Mutating a minibinder against a Bacillaceae transglycosylase

The target is a transglycosylase SLT domain-containing protein from Bacillaceae.

Target sequence: MVYELLKTETGGTFDPESVGPKTQYGQAYGLAQFMKNTAPWIADMAELPYTDELLYDPLYSIELSVHYLNFLYSQYKDWDYALTAYHRGMGGLETYITRNGHAMSEYATTIQERATEFDGIAFVD

Starting binder sequence: MKNLENLSYKELVRYFIELLARRIDAEIKKNGGKFSPKEYRRIMRRFRREFDKAVAEHRRRNQ

Predicted starting complex, target first:
């Protein structure tokens, strides 16, 4: 799951210096594609240090992303909800549910499907 | 274990990223899809130590 999330966020490059496109909501930074306006709150909740430069540290980015996923799962008890909120924010998840009647976004279902296919593939040889 | 001495900096970083992500996913799968905070902290401490050591050694070799 975490592997496929990082692959999706970096377009398969796993580049820890990745910077996403500029949007009305800002830009996403680093391996786990965090926003600078969101990451400080997540770091504080996780009791981790924060500077903007840490978003480019690959291990810090993974650590922060796992803490955020754990928090989101604790809120929703469902990986479709947690992953959709990771992608869109918790407010974006609420909007998604209102519009679609469920939380099974393409982002969430694709990541889980790819993670299951990797773990369940027996023909690797 | 892979021979880290022959990797470029980017290859070394990617090696650790992939290894850590796979190790975390294995831990989540082992716990029935739930995250284990105690085991996660142990994994992160170990990987931080090994990663920082590998990067420091890479820098010495390439000065």
């Amino acid at each position: 799951m975490v592997y496929e999330l990082l692959k999706t966020e970096t377009g398969g490059t796993f580049d820890p210096e990745s910077v996403g496109p500029k949007t009305q909501y800002g830009q996403a930074y680093g391996l786990a594609q965090f926003m600078k306006n969101t990451a400080p709150w997540i770091a504080d909740m996780a009791e981790l240090p924060y500077t903007d430069e840490l978003l480019y540290d690959p291990l810090y980015s993974i650590e922060l992303s796992v803490h955020y996923l754990n928090f989101l799962y604790s809120q929703y008890k469902d990986w479709d909800y947690a992953l959709t909120a990771y992608h869109r924010g918790m407010g974006g998840l609420e909007t998604y549910i209102t519009r679609n009647g469920h939380a099974m976004s393409e982002y969430a279902t694709t990541i889980q499907e790819r993670a299951t296919e990797f773990d369940g593939i027996a023909f690797v040889d | 274990m892979k021979n880290l001495e022959n990797l470029s900096y980017k290859e070394l970083v990617r090696y650790f990223i992939e290894l850590l992500a796979r190790r975390i996913d294995a831990e989540i799968k082992k716990n029935g899809g739930k995250f284990s905070p105690k085991e996660y902290r142990r994994i992160m401490r170990r990987f931080r130590r090994e990663f920082d050591k590998a990067v420091a050694e890479h820098r010495r070799r390439n000065q």

All structures and binding outcomes described here are computed predictions, not measurements.

Against the target, the variant with I17T and A21L is predicted to perform far worse than the starting design, which remains the reference. Both mutations lie in the binder's first helix. Ile17 rests against target Phe14, Leu31 and Pro58, and the smaller, more polar threonine trades Pro58 for Ile62. Leu21 adds target Leu6 and Ile62 to alanine's contacts, but binder Glu18 and Arg22 lose their packing against target Tyr3. Weaker hydrophobic packing at 17 or crowding at 21 could be responsible.

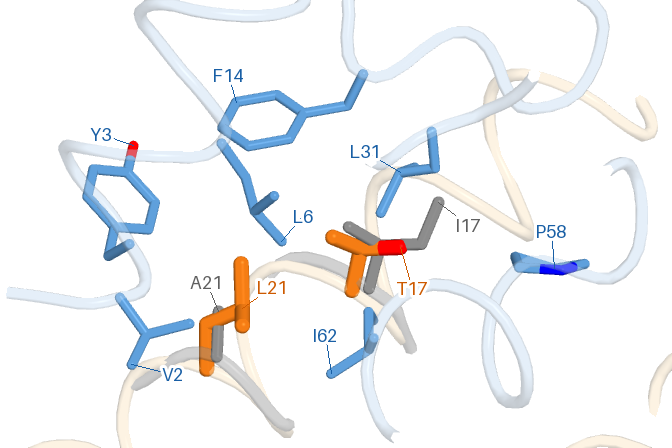
I17T and A21L near target Val2, Tyr3, Phe14 and Pro58, with old side chains in gray, new ones in orange and target residues in blue. These views use one predicted model apiece and draw its polar contacts as dashes; some don't hold up in repeat predictions, and the text doesn't count them.

Against the reference, the combination of I28F and F51Y likely wins on predicted binding. Binder Ile28 only grazes target Val2, whereas Phe28 reaches Met1 and Trp79, and Phe35 in the binder's loop gains contact with all three. In the second helix, Tyr51 keeps phenylalanine's contacts with target Pro58 and Leu59. The enlarged hydrophobic cluster is a plausible cause, though neither mutation is tested alone. Both carry forward in the new reference.

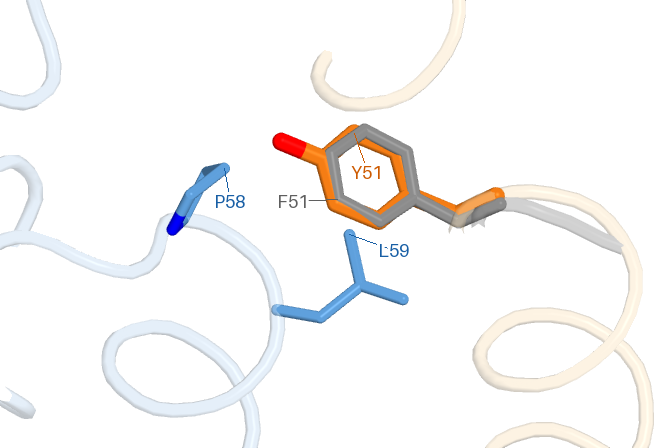
F51Y beside target Pro58 and Leu59.

If the binder takes on I24L, its engagement with the target is expected to be preserved. Ile24, in the first helix, sits against target Val2 and Val66. Leucine only brushes these and Ile62, while binder Ala21 picks up Val2, perhaps compensating. The reference keeps isoleucine.

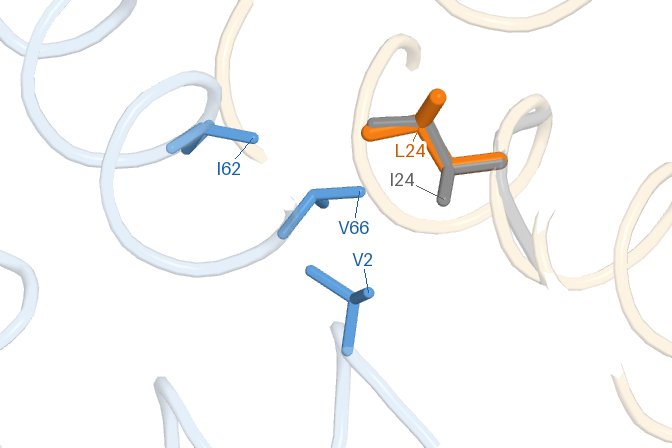
I24L with target Val2, Ile62 and Val66.

The variant with K29R and Y51M behaves as a weaker binder in the prediction and is set aside. Binder Lys29 forms a salt bridge with target Asp119, which arginine hardly contacts despite carrying the same charge. Met51 keeps target Leu59 but loses Pro58, a residue that often stacks well against aromatic rings. Either loss could matter.

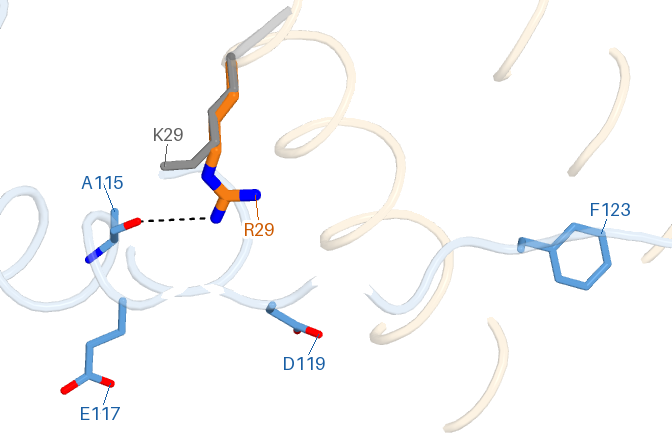
K29R near target Glu117, Asp119 and Phe123.

With A21F and D25F, the binder is predicted to perform far worse than the reference. Binder Asp25 hydrogen-bonds to the backbone of target Met1, Val2 and Tyr3, at the start of a helix, where exposed amide groups suit a carboxylate. Phenylalanine cannot make these bonds and lies against target Asp119 and Ile121 instead. Phe21 touches more of the target than alanine does, but the whole binder shifts. Lost hydrogen bonds and added bulk may both contribute, and neither mutation is kept.

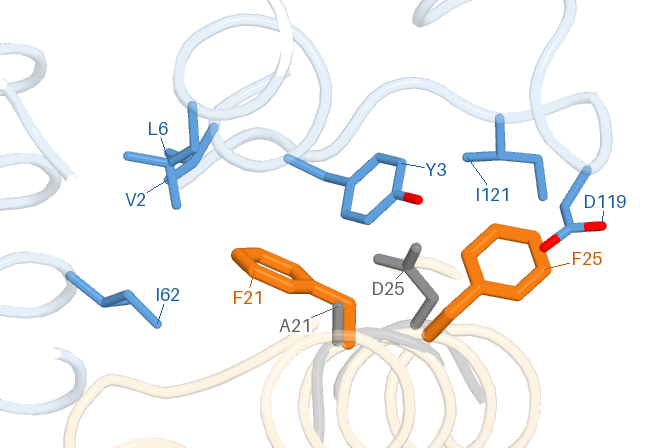
A21F and D25F near target Val2, Tyr3, Asp119 and Ile121, with the old binder laid onto the new pose.

V13L together with F47M likely ties with the reference on computed binding. Binder Val13 skims target Pro16 and Pro58, and leucine skims only Pro16. In the second helix, Met47 meets target Leu59 more fully than phenylalanine does, while binder Arg22 loses target Phe118. Both mutated positions seem peripheral, and the reference stands.

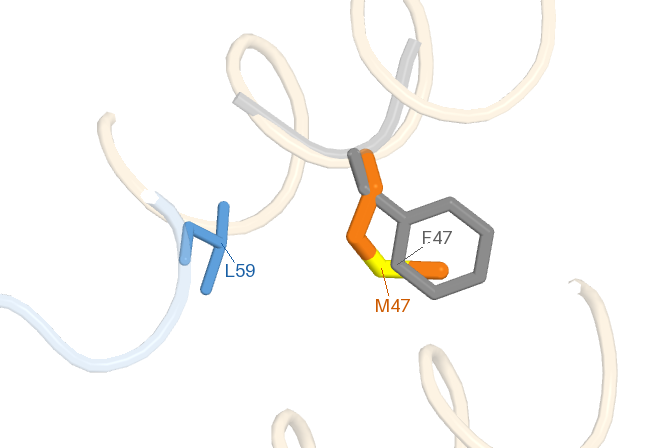
F47M beside target Leu59.

If the binder takes on D25F and F47H, its engagement is expected to be severely impaired. His47 gains packing against target Leu59, but Phe25 again gives up the backbone hydrogen bonds to target Met1, Val2 and Tyr3 for contact with Asp119. The variant is dropped. A second large loss involving D25F, now with Ala21 intact, points toward Asp25 without isolating it.

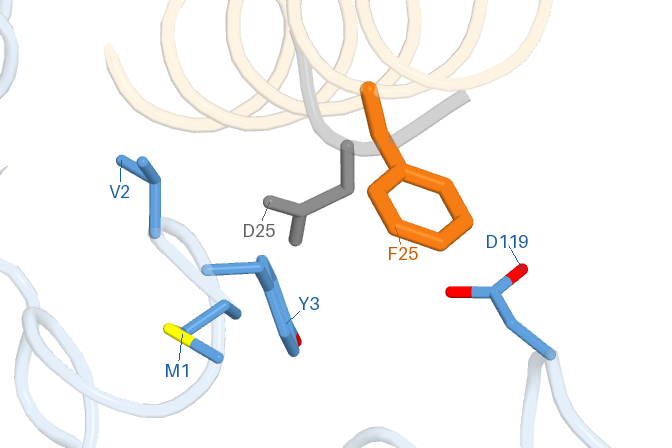
D25F with target Met1, Val2, Tyr3 and Asp119.

The variant with R22L and M44Q is modelled as roughly equivalent to the reference and is not adopted. Binder Leu22 loses arginine's hydrogen bond to target Tyr3 but still lies against Tyr3 and Phe118, and adds Phe123. Gln44 replaces methionine's packing against target Leu59 with a hydrogen bond to its backbone. These exchanges may balance out.

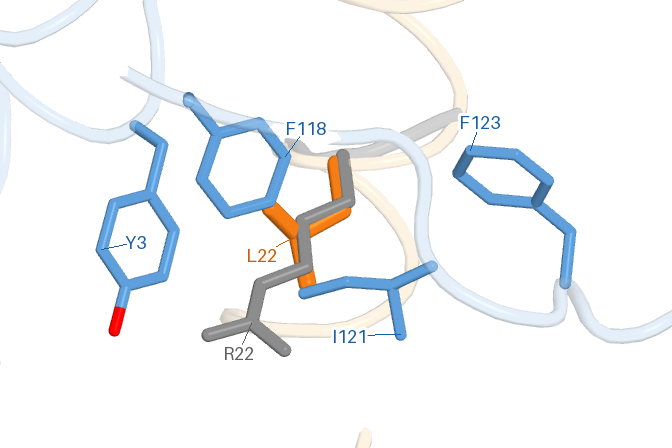
R22L among target Tyr3, Phe118, Ile121 and Phe123.

Against the target, the form with L19M and R22M is predicted to perform on a par with the reference, which stays. Binder position 19 swaps target Val124 for Phe123, and Met22 contacts Tyr3 and Phe123. As in the previous variant, binder Glu18 takes over hydrogen bonding to target Tyr3. This aromatic patch apparently accepts a nonpolar chain in place of arginine.

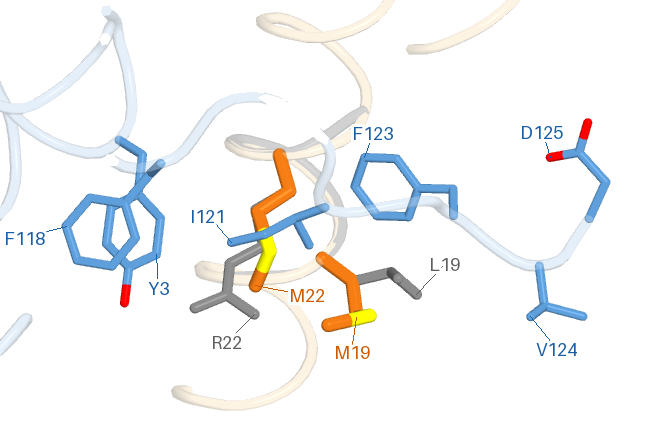
L19M and R22M near target Tyr3, Phe118, Phe123 and Val124.

Against the reference, L19Y with D25V likely loses heavily on predicted binding and is discarded. The binder cannot be placed reliably on the target, so there are no new contacts to interpret. Valine's side chain cannot make the hydrogen bonds of binder Asp25, which fits the earlier losses, although replacing Leu19 beside target Val124 may also contribute.

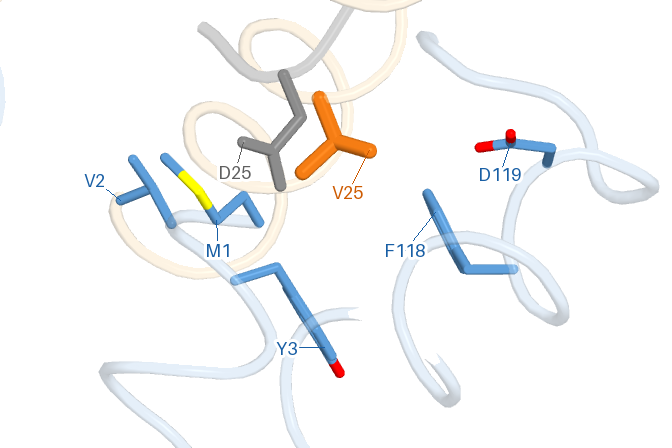
D25V near target Met1, Val2 and Tyr3, with the variant laid onto the earlier design's pose.

With I17L and R48H, the binder's engagement is expected to be greatly impaired, so the reference is unchanged. Leu17 retains target Leu31 and Pro58 but loses Phe14, despite being an isomer of isoleucine. In the second helix, His48 still touches target Leu59, but this shorter, mostly neutral side chain lacks arginine's salt bridge to Asp57. The effects of shape and charge cannot be separated here.

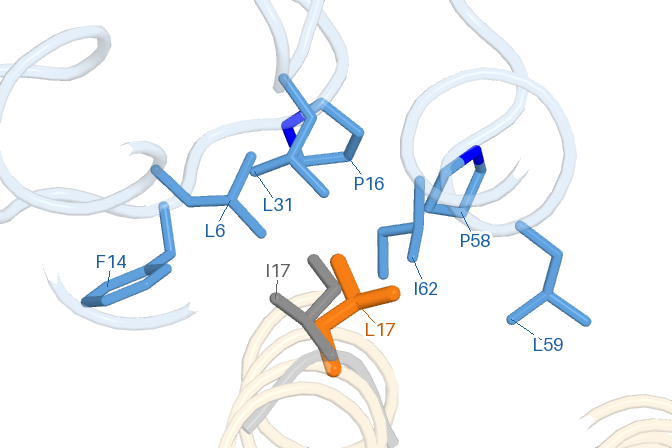
I17L among target Phe14, Leu31, Pro58 and Ile62.

The variant with F28V and F35L behaves much like the reference in the prediction. Binder Val28 has no stable contact with the target, and Leu35 exchanges phenylalanine's broad packing, including target Val66 and Trp79, for a backbone-to-backbone hydrogen bond with Ala122. The binder also shifts. The contacts do not readily explain the tie, but it suggests that these rings are replaceable. The reference retains both.

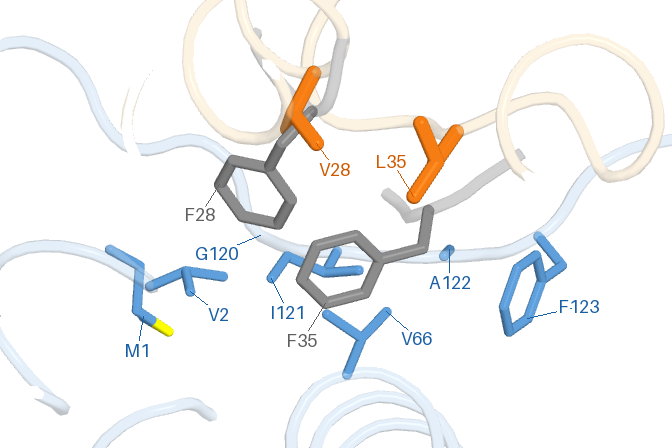
F28V and F35L with target Met1, Val2, Val66 and Ala122.

The F47S form is predicted to perform on a par with the reference and is not carried forward. Both side chains only graze target Leu59, so the ring seems to add little. The salt bridge from binder Lys29 to target Asp119 also disappears without evident cost, hinting that the earlier loss with K29R and Y51M owes more to position 51.

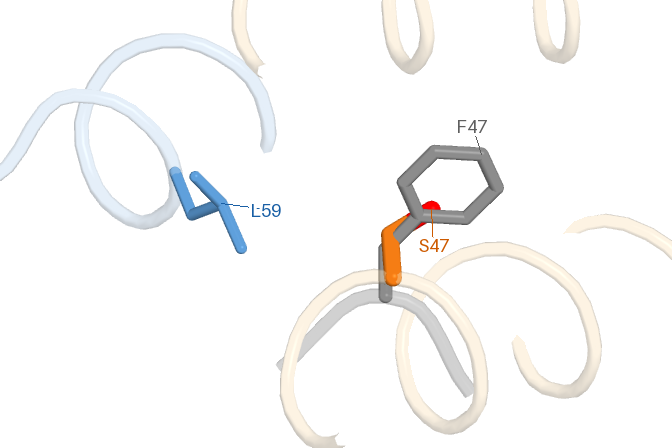
F47S beside target Leu59.

Against the reference, Y40V likely wins on computed binding. Tyr40, in the binder's second helix, contacts target Glu63 and Val66 and hydrogen-bonds to the Glu63 backbone. Valine keeps only Val66, while binder Phe35 gains target Leu69. The contacts alone do not explain the gain, though a compact side chain may let the neighboring loop settle more closely. This variant becomes the reference.

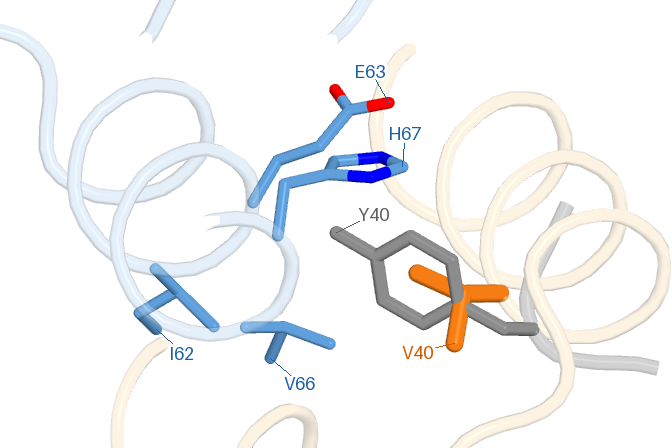
Y40V near target Ile62, Glu63, Val66 and His67.

If the binder takes on K34I, its engagement is expected to be impaired. Lys34, in the binder's loop, lies against target Tyr73, whereas isoleucine only brushes Asn70. Binder Gly33 also loses its backbone hydrogen bond to target Trp79, and binder Phe35 loses target Met1 and Val2. A beta-branched residue may distort the loop, outweighing new packing by binder Ile24 and Phe28. Lysine stays.

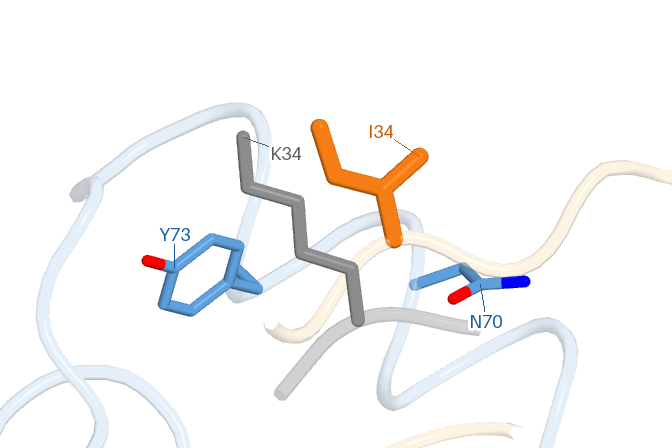
K34I with target Asn70 and Tyr73.

Variant L20A is modelled as a binder about equivalent to the reference and does not replace it. Leu20, in the first helix, rests against target Leu59 and Ile62, which alanine scarcely reaches. Binder Met44 gains contact with target Ile62 and may partly cover the gap.

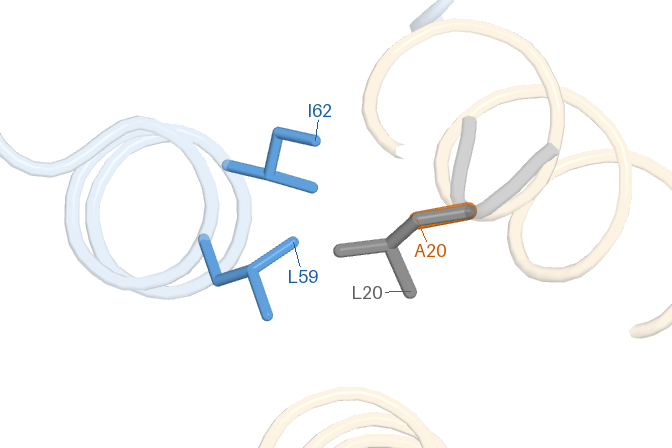
L20A beside target Leu59 and Ile62.

The best design overall carries I28F, Y40V and F51Y. It is predicted to bind far better than the starting design, with a confidently modelled interface.

Final binder sequence: MKNLENLSYKELVRYFIELLARRIDAEFKKNGGKFSPKEVRRIMRRFRREYDKAVAEHRRRNQ

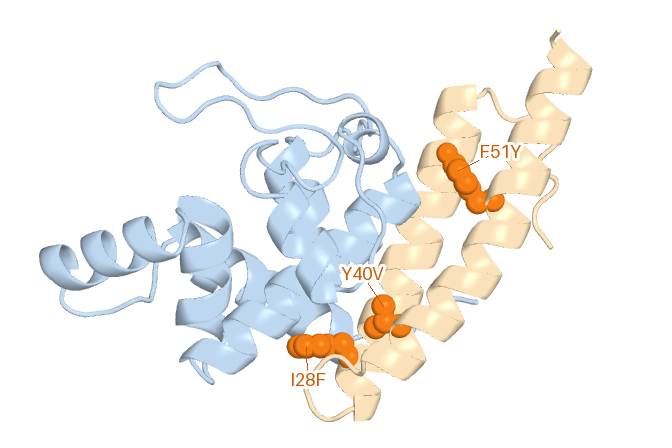
The final complex, with the target in pale blue, the binder in pale orange and the I28F, Y40V and F51Y side chains as orange spheres.

The predictions favor a binder that pairs a polar anchor with well-fitted hydrophobic packing. The apparent anchor is binder Asp25, bonded to the backbone of target Met1, Val2 and Tyr3. Every variant that makes it hydrophobic fares far worse, though each carries a second mutation. With the same caveat, the predictions favor keeping binder Ile17 against target Phe14, Leu31 and Pro58, a small residue at binder position 21, arginine at 48 to pair with target Asp57, and an aromatic ring at 51 over target Pro58 and Leu59.

Around the binder's loop, they favor valine over tyrosine at 40, against target Val66, and lysine over isoleucine at 34, against target Tyr73; single mutations support both choices. Binder Phe28 and Phe35 cover target Met1 and Trp79, although smaller hydrophobic residues tie in a shifted pose. Binder positions 13, 20, 22, 24, 44 and 47 each tolerate some change. The changes to avoid are those that accompany predicted losses: removing the carboxylate at 25, adding bulk at 21, reshaping 17, giving up the charge at 48 or the ring at 51, and placing a branched side chain at 34.